A tryptophan sits between two prolines and a serine on one loop of our target, a murein hydrolase activator of the EnvC family from an unclassified Frigoribacterium. Its broad indole ring marks one part of a site that also offers nonpolar strand residues and several charged side chains.

Here is the target sequence, possibly one domain of the full protein: MWAWPVASPHPVVRPFVGPPNPWSPGHRGIDVGTTEGSVVTAPDDGVVHFAGVVVDRPVLSIAHSGGVLSSFEPVVADVSKGDVVTRGQTVGVLVPGHCSDRPCLHVGARIDGEYVSPLLFLGGMEPSVLLPTRPR

And here is the starting design, a 65-residue minibinder with four helices: QERPMTFEEALALFERHVTPALERALRRFARRHGGPDTDEGLIRLFAAAKQDHAQMLYEIEQMAQ

A model of the two together, with the target as the first chain:
Amino acid sequence: MWAWPVASPHPVVRPFVGPPNPWSPGHRGIDVGTTEGSVVTAPDDGVVHFAGVVVDRPVLSIAHSGGVLSSFEPVVADVSKGDVVTRGQTVGVLVPGHCSDRPCLHVGARIDGEYVSPLLFLGGMEPSVLLPTRPR
Amino acid sequence: QERPMTFEEALALFERHVTPALERALRRFARRHGGPDTDEGLIRLFAAAKQDHAQMLYEIEQMAQ
Repeated sequence: MWAWPVASPHPVVRPFVGPPNPWSPGHRGIDVGTTEGSVVTAPDDGVVHFAGVVVDRPVLSIAHSGGVLSSFEPVVADVSKGDVVTRGQTVGVLVPGHCSDRPCLHVGARIDGEYVSPLLFLGGMEPSVLLPTRPR
Repeated sequence: QERPMTFEEALALFERHVTPALERALRRFARRHGGPDTDEGLIRLFAAAKQDHAQMLYEIEQMAQ
């Protein structure tokens, strides 16, 4: 379904926590641990929905088929609204500002405007069977 | 570490970042969803959205037209 938007290892360091109301605190995505300056890639074919700064944070979002939208922050995009992207295409670079204790990427997913865990699309595609069982 | 934001921290972020247009959009969003449209409620909504993910603030502004 979706490719992970950063290279392995990409542990989930903060899970999805659906808010009880649209205006309530929560976590409307997952935080993925990664390295400083990680290249961010499109999880699936789509069209860039938004690429720019919201308040003080660079944000990238991509519209996919079936009413699905992915979002990534904080990401300085290499692409612009309306650009067609393909699965695995480089779309930007992670910058600091989300997690306080390590570089992390916020990954969001919406289906017809409703927030869902991105693991719905990534979990079925997670290649956990590729975990090294031997020293590298 | 991610920790809960205090109201003082939320107010400081609100005062630094929120334009009149974004404030109006936040108020419309709260009203549409039956949430608190008081000054305190909007400060908390902004802080929660900013700490969660900023894309939400973009969408709130778009819905306000």

That tryptophan, W23, is met by the binder's F29, P36 and L45, while binder residues 52 to 56 lie against the target's strands and the loop bearing R28. Every structure here is modelled, and every effect comes from a computed assessment of the interface, not from experiment. At each step we mutate the working design, the best one so far, and compare the two.

## Step 1: Q1Y and H53Y

We begin with Q1Y and H53Y, and predicted binding is weaker. At the binder's tip, Y1 rests on target R14, replacing a backbone hydrogen bond to S100. In the loop between helices 3 and 4, Y53 still touches the target's R28 and H106 but gives up E73 and the hydrogen bond to Y115. The neighbouring binder D52 also loses its salt bridge with R28. Tyrosine may be too bulky for this polar spot, though either mutation could be responsible.

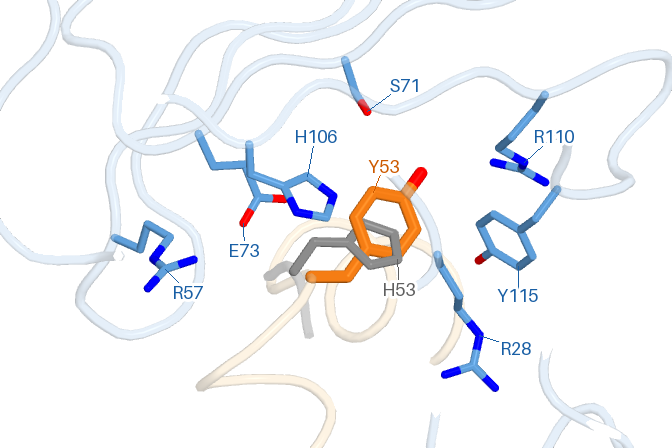
H53Y beside target R28, E73, H106 and Y115, with the old side chain gray, the new one orange and the target's residues blue. Throughout, dashed lines are the polar contacts of just the one model drawn; the text counts only contacts that most of the models share.

## Step 2: E2H and A54N

With E2H and A54N, predicted affinity is higher. E2 only grazed the target, whereas H2 lies against target R14 and hydrogen bonds to it. At the start of helix 4, N54 keeps alanine's contacts and adds hydrogen bonds to the target's D56 and the backbone of V54. Either set of new bonds could explain the gain, and we carry both mutations forward.

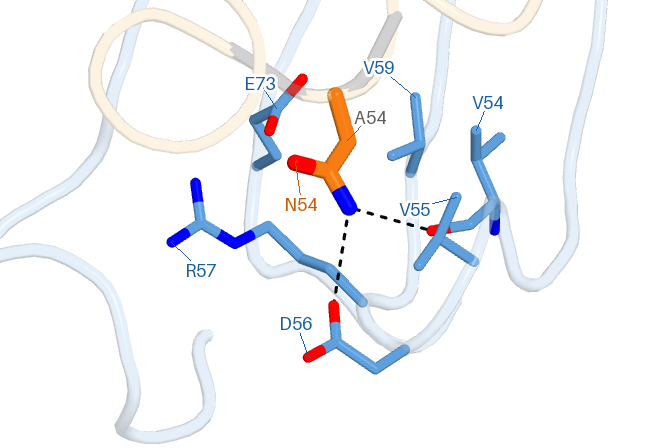
A54N with target V54, D56, R57 and E73.

## Step 3: F29L and K50P

F29L with K50P gives a far poorer predicted binder. The model cannot place it reliably, so we can reason only from the old contacts. F29, in helix 2, covered target P22 and W23, and leucine offers less surface. Proline removes K50's salt bridge with target D56 and may distort helix 3.

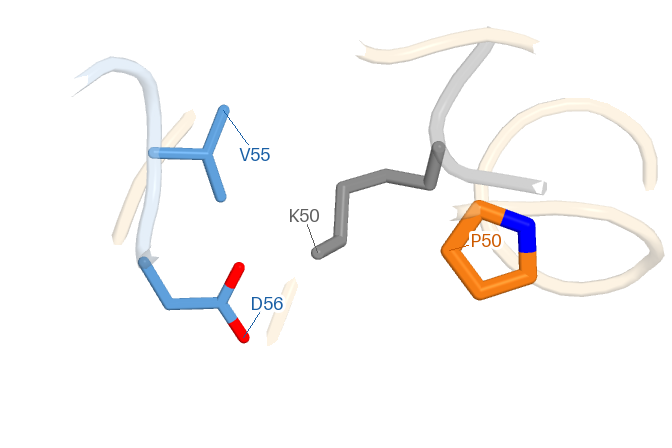
K50P near target V55 and D56.

## Step 4: K50E

Reversing one charge, with K50E, leaves predicted binding essentially unchanged. The target has opposite charges side by side here, D56 and R57. Lysine pairs with D56 while sitting close to R57; glutamate pairs with R57 while sitting close to D56. One attraction and one repulsion seem to be traded for another such pair. We keep K50.

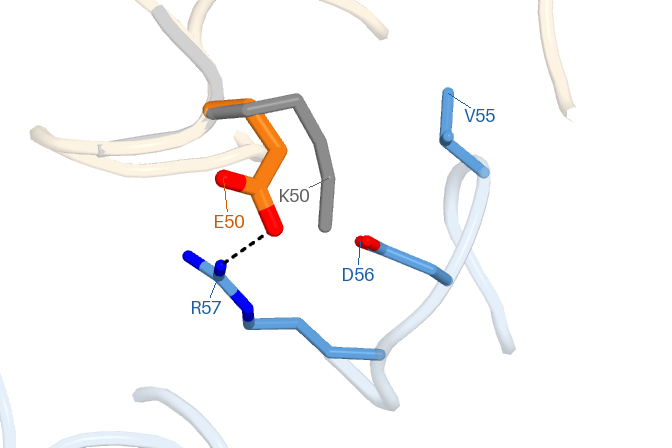
K50E beside target D56 and R57.

## Step 5: K50L, H53L and E59T

Together, K50L, H53L and E59T are predicted to weaken binding greatly, and no dependable complex emerges. The old side chains all made polar links to the target: K50 to D56, H53 to Y115, and E59, in helix 4, to R110. Leucine cannot hydrogen bond through its side chain and threonine carries no charge, so the losses may add up.

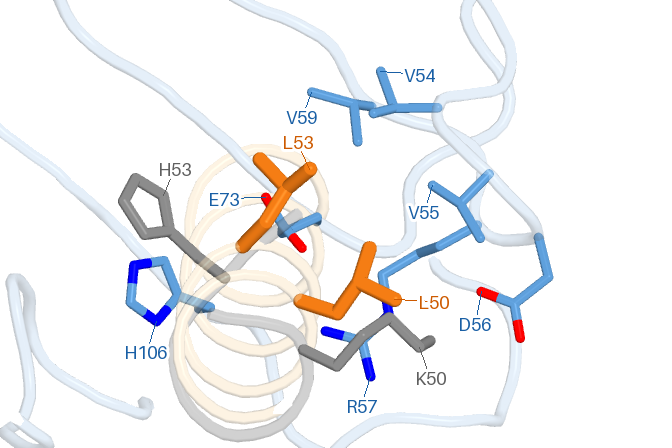
H53L and K50L, laid onto the earlier design's pose, near target D56, R57, E73 and H106.

## Step 6: L22F and D52N

Predicted affinity is much lower with L22F and D52N, and the binder's position becomes uncertain. L22, in helix 2, hardly reached target V55, so a larger ring might disturb the binder's own packing. D52, at the end of helix 3, held target R28 by both a salt bridge and a hydrogen bond to its backbone. Asparagine keeps the shape but lacks the charge.

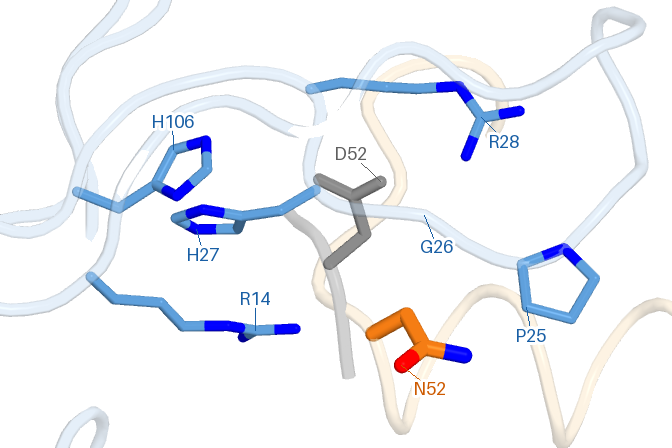
D52N with target G26, H27, R28 and H106.

## Step 7: P36G, D52N and E59I

Now D52N comes with P36G and E59I, and predicted binding is again sharply reduced. There is no trustworthy arrangement to inspect, but the charges that paired with target R28 and R110 are both gone. Glycine also removes the proline ring that lay on target W23 and probably loosens that binder loop.

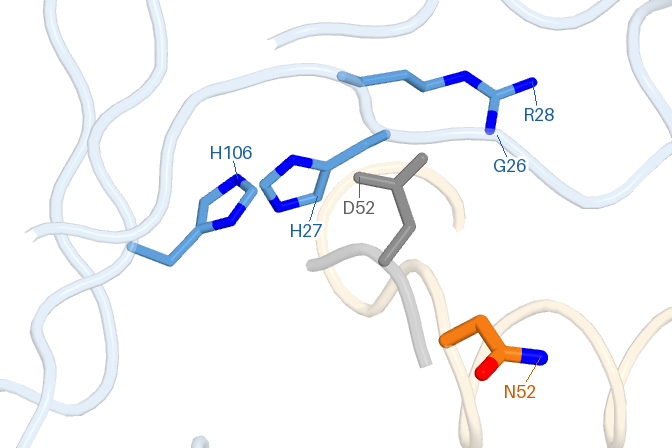
D52N near target H27, R28 and H106.

## Step 8: L45M and Y58F

Two conservative mutations, L45M and Y58F, make a poorer predicted binder. M45, in helix 3, still meets target W23, and F58, in helix 4, still lies on target F50 and V54. The partners are the same as before, so the contacts do not explain the drop.

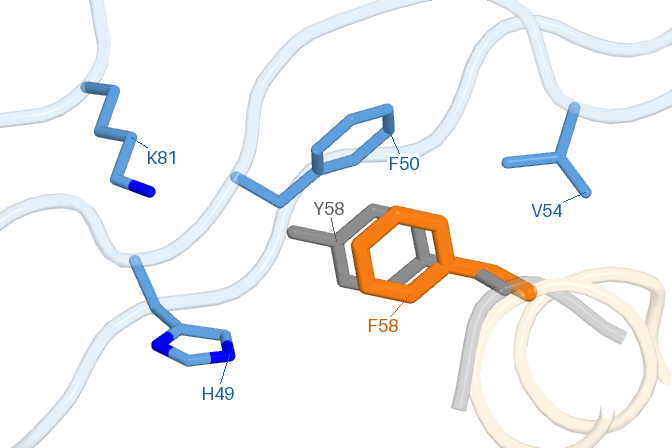
Y58F against target F50 and V54.

## Step 9: H2E and G35I

Under H2E and G35I, predicted binding is much weaker. Position 2 loses its hold on target R14, and the glutamate sits near the like charge of target D101. I35 now leans on target W23, which glycine scarcely reached, but binder P36 loses its own contact there. Since the starting design also had E2, one suspicion is that the loop needs glycine's flexibility, though the two mutations are not separated.

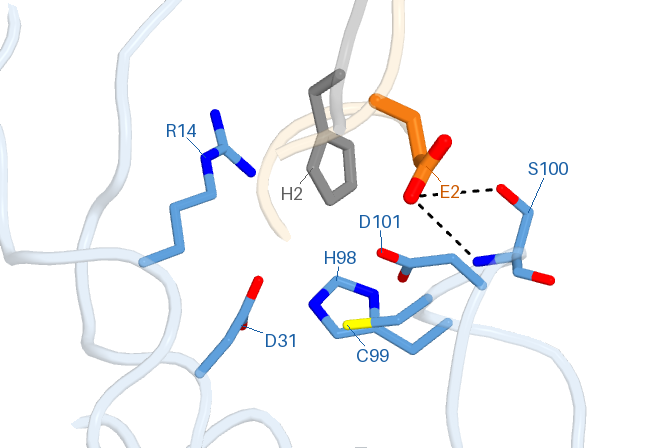
H2E among target R14, S100 and D101.

## Step 10: F29L, K50S and E59M

The combination F29L, K50S and E59M has far lower predicted affinity, with no convincing placement on the target. It shrinks the side chain covering target P22 and W23 and removes the salt bridges to D56 and R110. This is the second large loss involving F29L, but it has company both times.

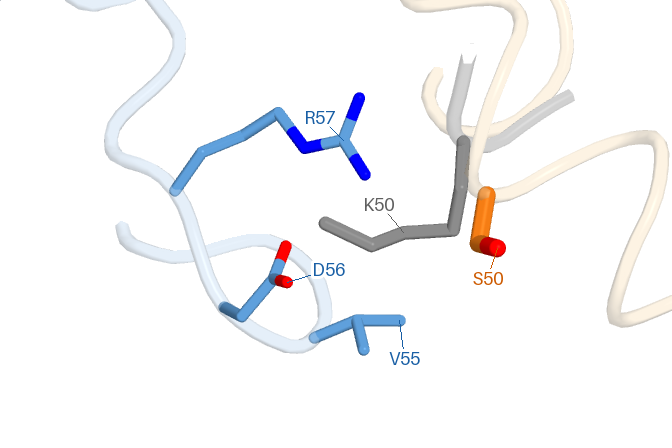
K50S near target V55, D56 and R57.

## Step 11: F29I, K50P and D52K

F29I, K50P and D52K together reduce predicted binding severely. The model settles on no clear complex, and each mutation offers a possible reason. Isoleucine lacks the ring that met target W23, proline returns to helix 3, and lysine puts a positive charge where aspartate paired with the positive R28 of the target.

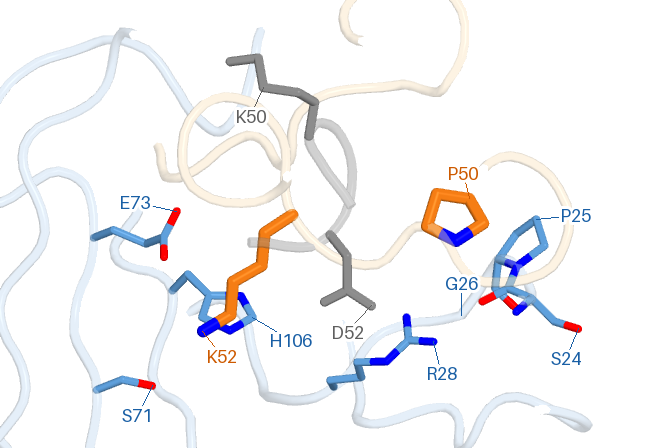
D52K and K50P, laid onto the earlier design's pose, near target P25, R28, E73 and H106.

## Step 12: G35Y, K50D and E59H

When we introduce G35Y, K50D and E59H, predicted binding is far weaker, and the docking is again unreliable. Step 4 suggests that a negative charge at binder position 50 is tolerable, although aspartate is shorter than glutamate. Other candidates are the bulky tyrosine in the loop near target W23 and the loss of the acid facing R110.

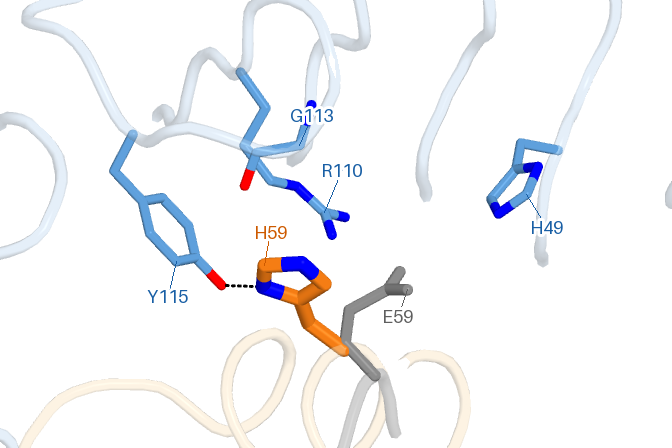
E59H with target H49, R110 and Y115.

## Step 13: H53Q

On its own, H53Q is predicted to strengthen binding. Histidine touched the target's R28, E73, H106 and Y115, with a hydrogen bond to Y115. Glutamine touches fewer residues but makes two hydrogen bonds, to H106 and to the backbone of R28. Its slim, flexible side chain probably places donor and acceptor better than a rigid ring can. Q53 joins the working design.

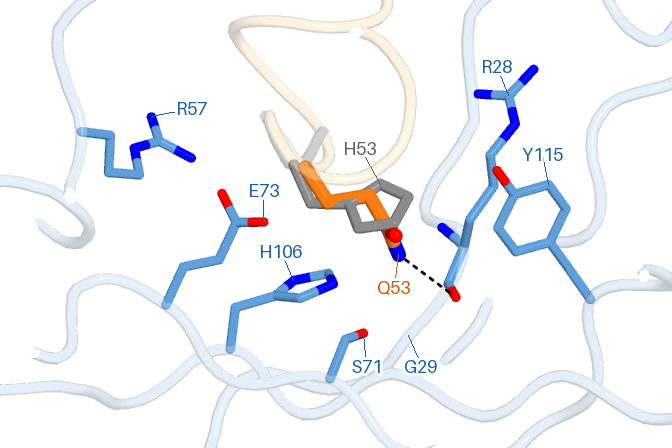
H53Q among target R28, E73, H106 and Y115.

## Step 14: F46D and N54Y

Next come F46D and N54Y, and predicted affinity is much lower, with the binding geometry left unresolved. F46, in helix 3, lay on target V55, a nonpolar partner ill suited to aspartate. Tyrosine replaces the amide that bonded to target V54 and D56, and it may be too large for the space.

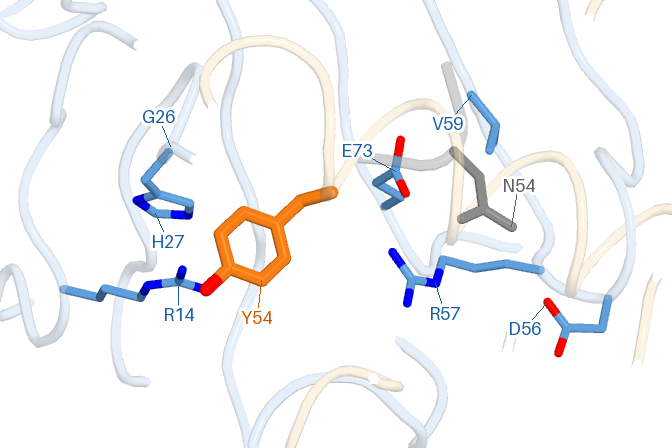
N54Y, laid onto the earlier design's pose, near target D56, R57, V59 and E73.

## Step 15: A48I, N54A and Q55F

With A48I, N54A and Q55F, we have a better predicted binder. I48, in helix 3, extends alanine's contact with target P25 to S24. In helix 4, F55 gives up glutamine's hydrogen bond to target S61 but spreads across H49, F50, V59, S61, L69 and S71, keeping the backbone bond to E73. Added nonpolar burial plausibly outweighs the lost hydrogen bonds, including those of N54. We cannot divide the credit, and all three go forward.

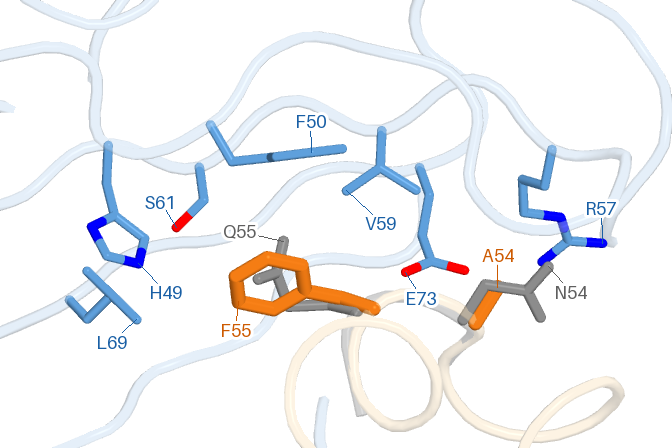
Q55F and N54A with target H49, F50, R57, V59, S61, L69 and E73.

## Step 16: H2N

H2N makes no appreciable difference to predicted binding. Asparagine only skims the target, losing histidine's packing and hydrogen bond with R14, so that interaction appears to contribute little in this design. H2 stays.

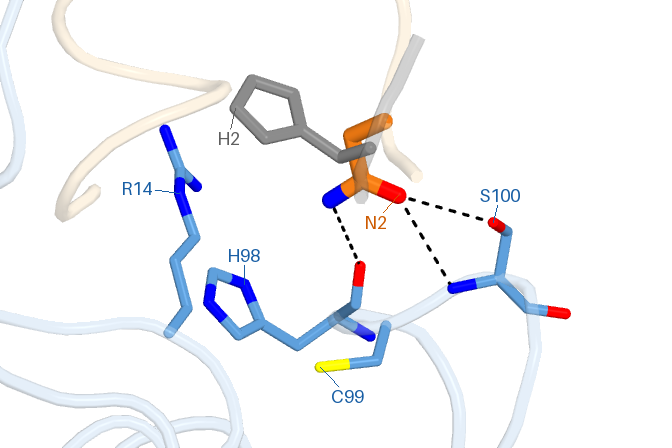
H2N near target R14, H98, C99 and S100.

## Step 17: F46N, D52A and Q53R

Predicted binding is greatly reduced by F46N, D52A and Q53R, and the model finds no secure fit. Asparagine removes the ring that covered target V55. Binder D52 and Q53 both bonded to target R28 and H106; alanine cannot supply the acid, and arginine may be repelled by R28.

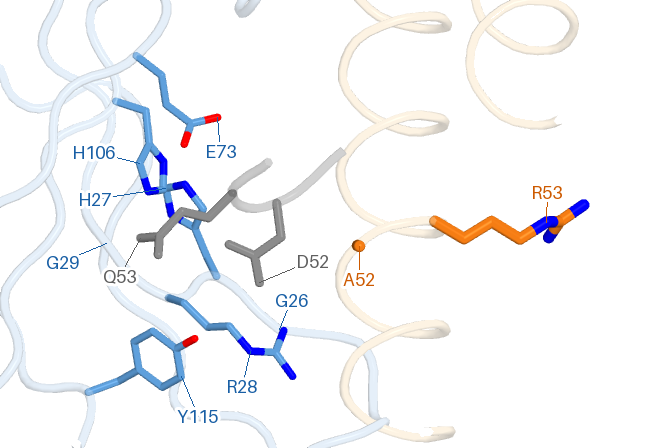
Q53R and D52A, laid onto the earlier design's pose, near target H27, R28, E73 and H106.

## Step 18: K50Y and A54L

For K50Y and A54L, predicted binding is stronger. Y50 trades lysine's salt bridge with target D56 for a hydrogen bond, lies on V55 and D56, and bonds through its backbone to R57. L54 keeps alanine's contacts with target R57 and E73 and adds V54 and V55. Better coverage of those valines is a likely reason, though neither mutation is tested alone. Both are kept.

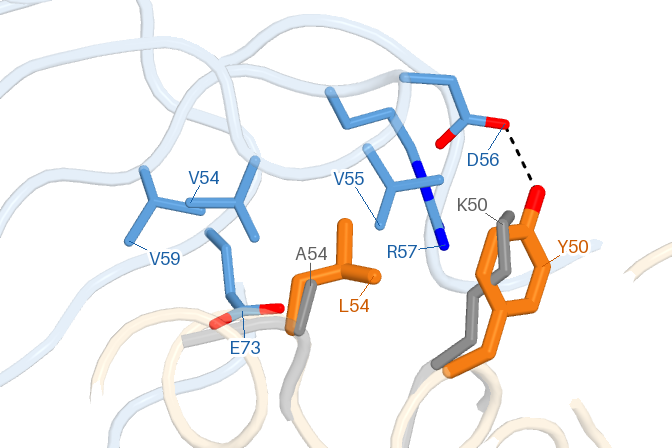
A54L and K50Y against target V54, V55, D56 and R57.

## What this target wants

The best design overall is that of step 18, a far better predicted binder than the start, with a confidently modelled interface. It carries E2H, A48I, K50Y, H53Q, A54L and Q55F.

Its sequence is: QHRPMTFEEALALFERHVTPALERALRRFARRHGGPDTDEGLIRLFAIAYQDQLFMLYEIEQMAQ

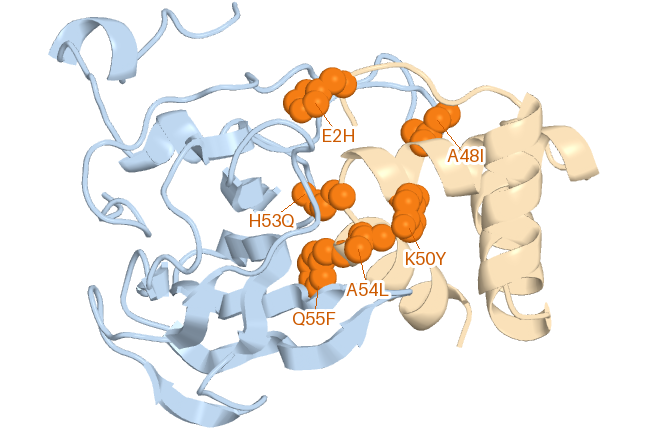
The whole final complex, with the target pale blue, the binder pale orange and the side chains that differ from the start as orange spheres.

The predictions favor a polar centre with nonpolar packing around it. At the centre, they favor aspartate at binder position 52 to pair with target R28, and glutamine at 53 to bond with H106 and the R28 backbone. Q53 is the only gain traced to a single mutation.

Around that centre, they favor leucine at 54 and phenylalanine at 46 against the target's valines, phenylalanine at 55 on the strands, and tyrosine at 58 on target F50 and V54. Position 50 accepts lysine or glutamate about equally, while the best design uses tyrosine to combine packing with a hydrogen bond. The target's tryptophan loop is covered by binder F29, H33, P36, L45 and I48, and binder E59 supplies an acid for target R110. Position 2 seems less demanding.

The predictions disfavor removing the acids at 52 and 59, replacing the rings at 29 and 46, and putting bulk at 35, proline at 50, or tyrosine, leucine or arginine at 53. Each of these warnings comes from mutations made in combination, so the blame on any one remains an inference.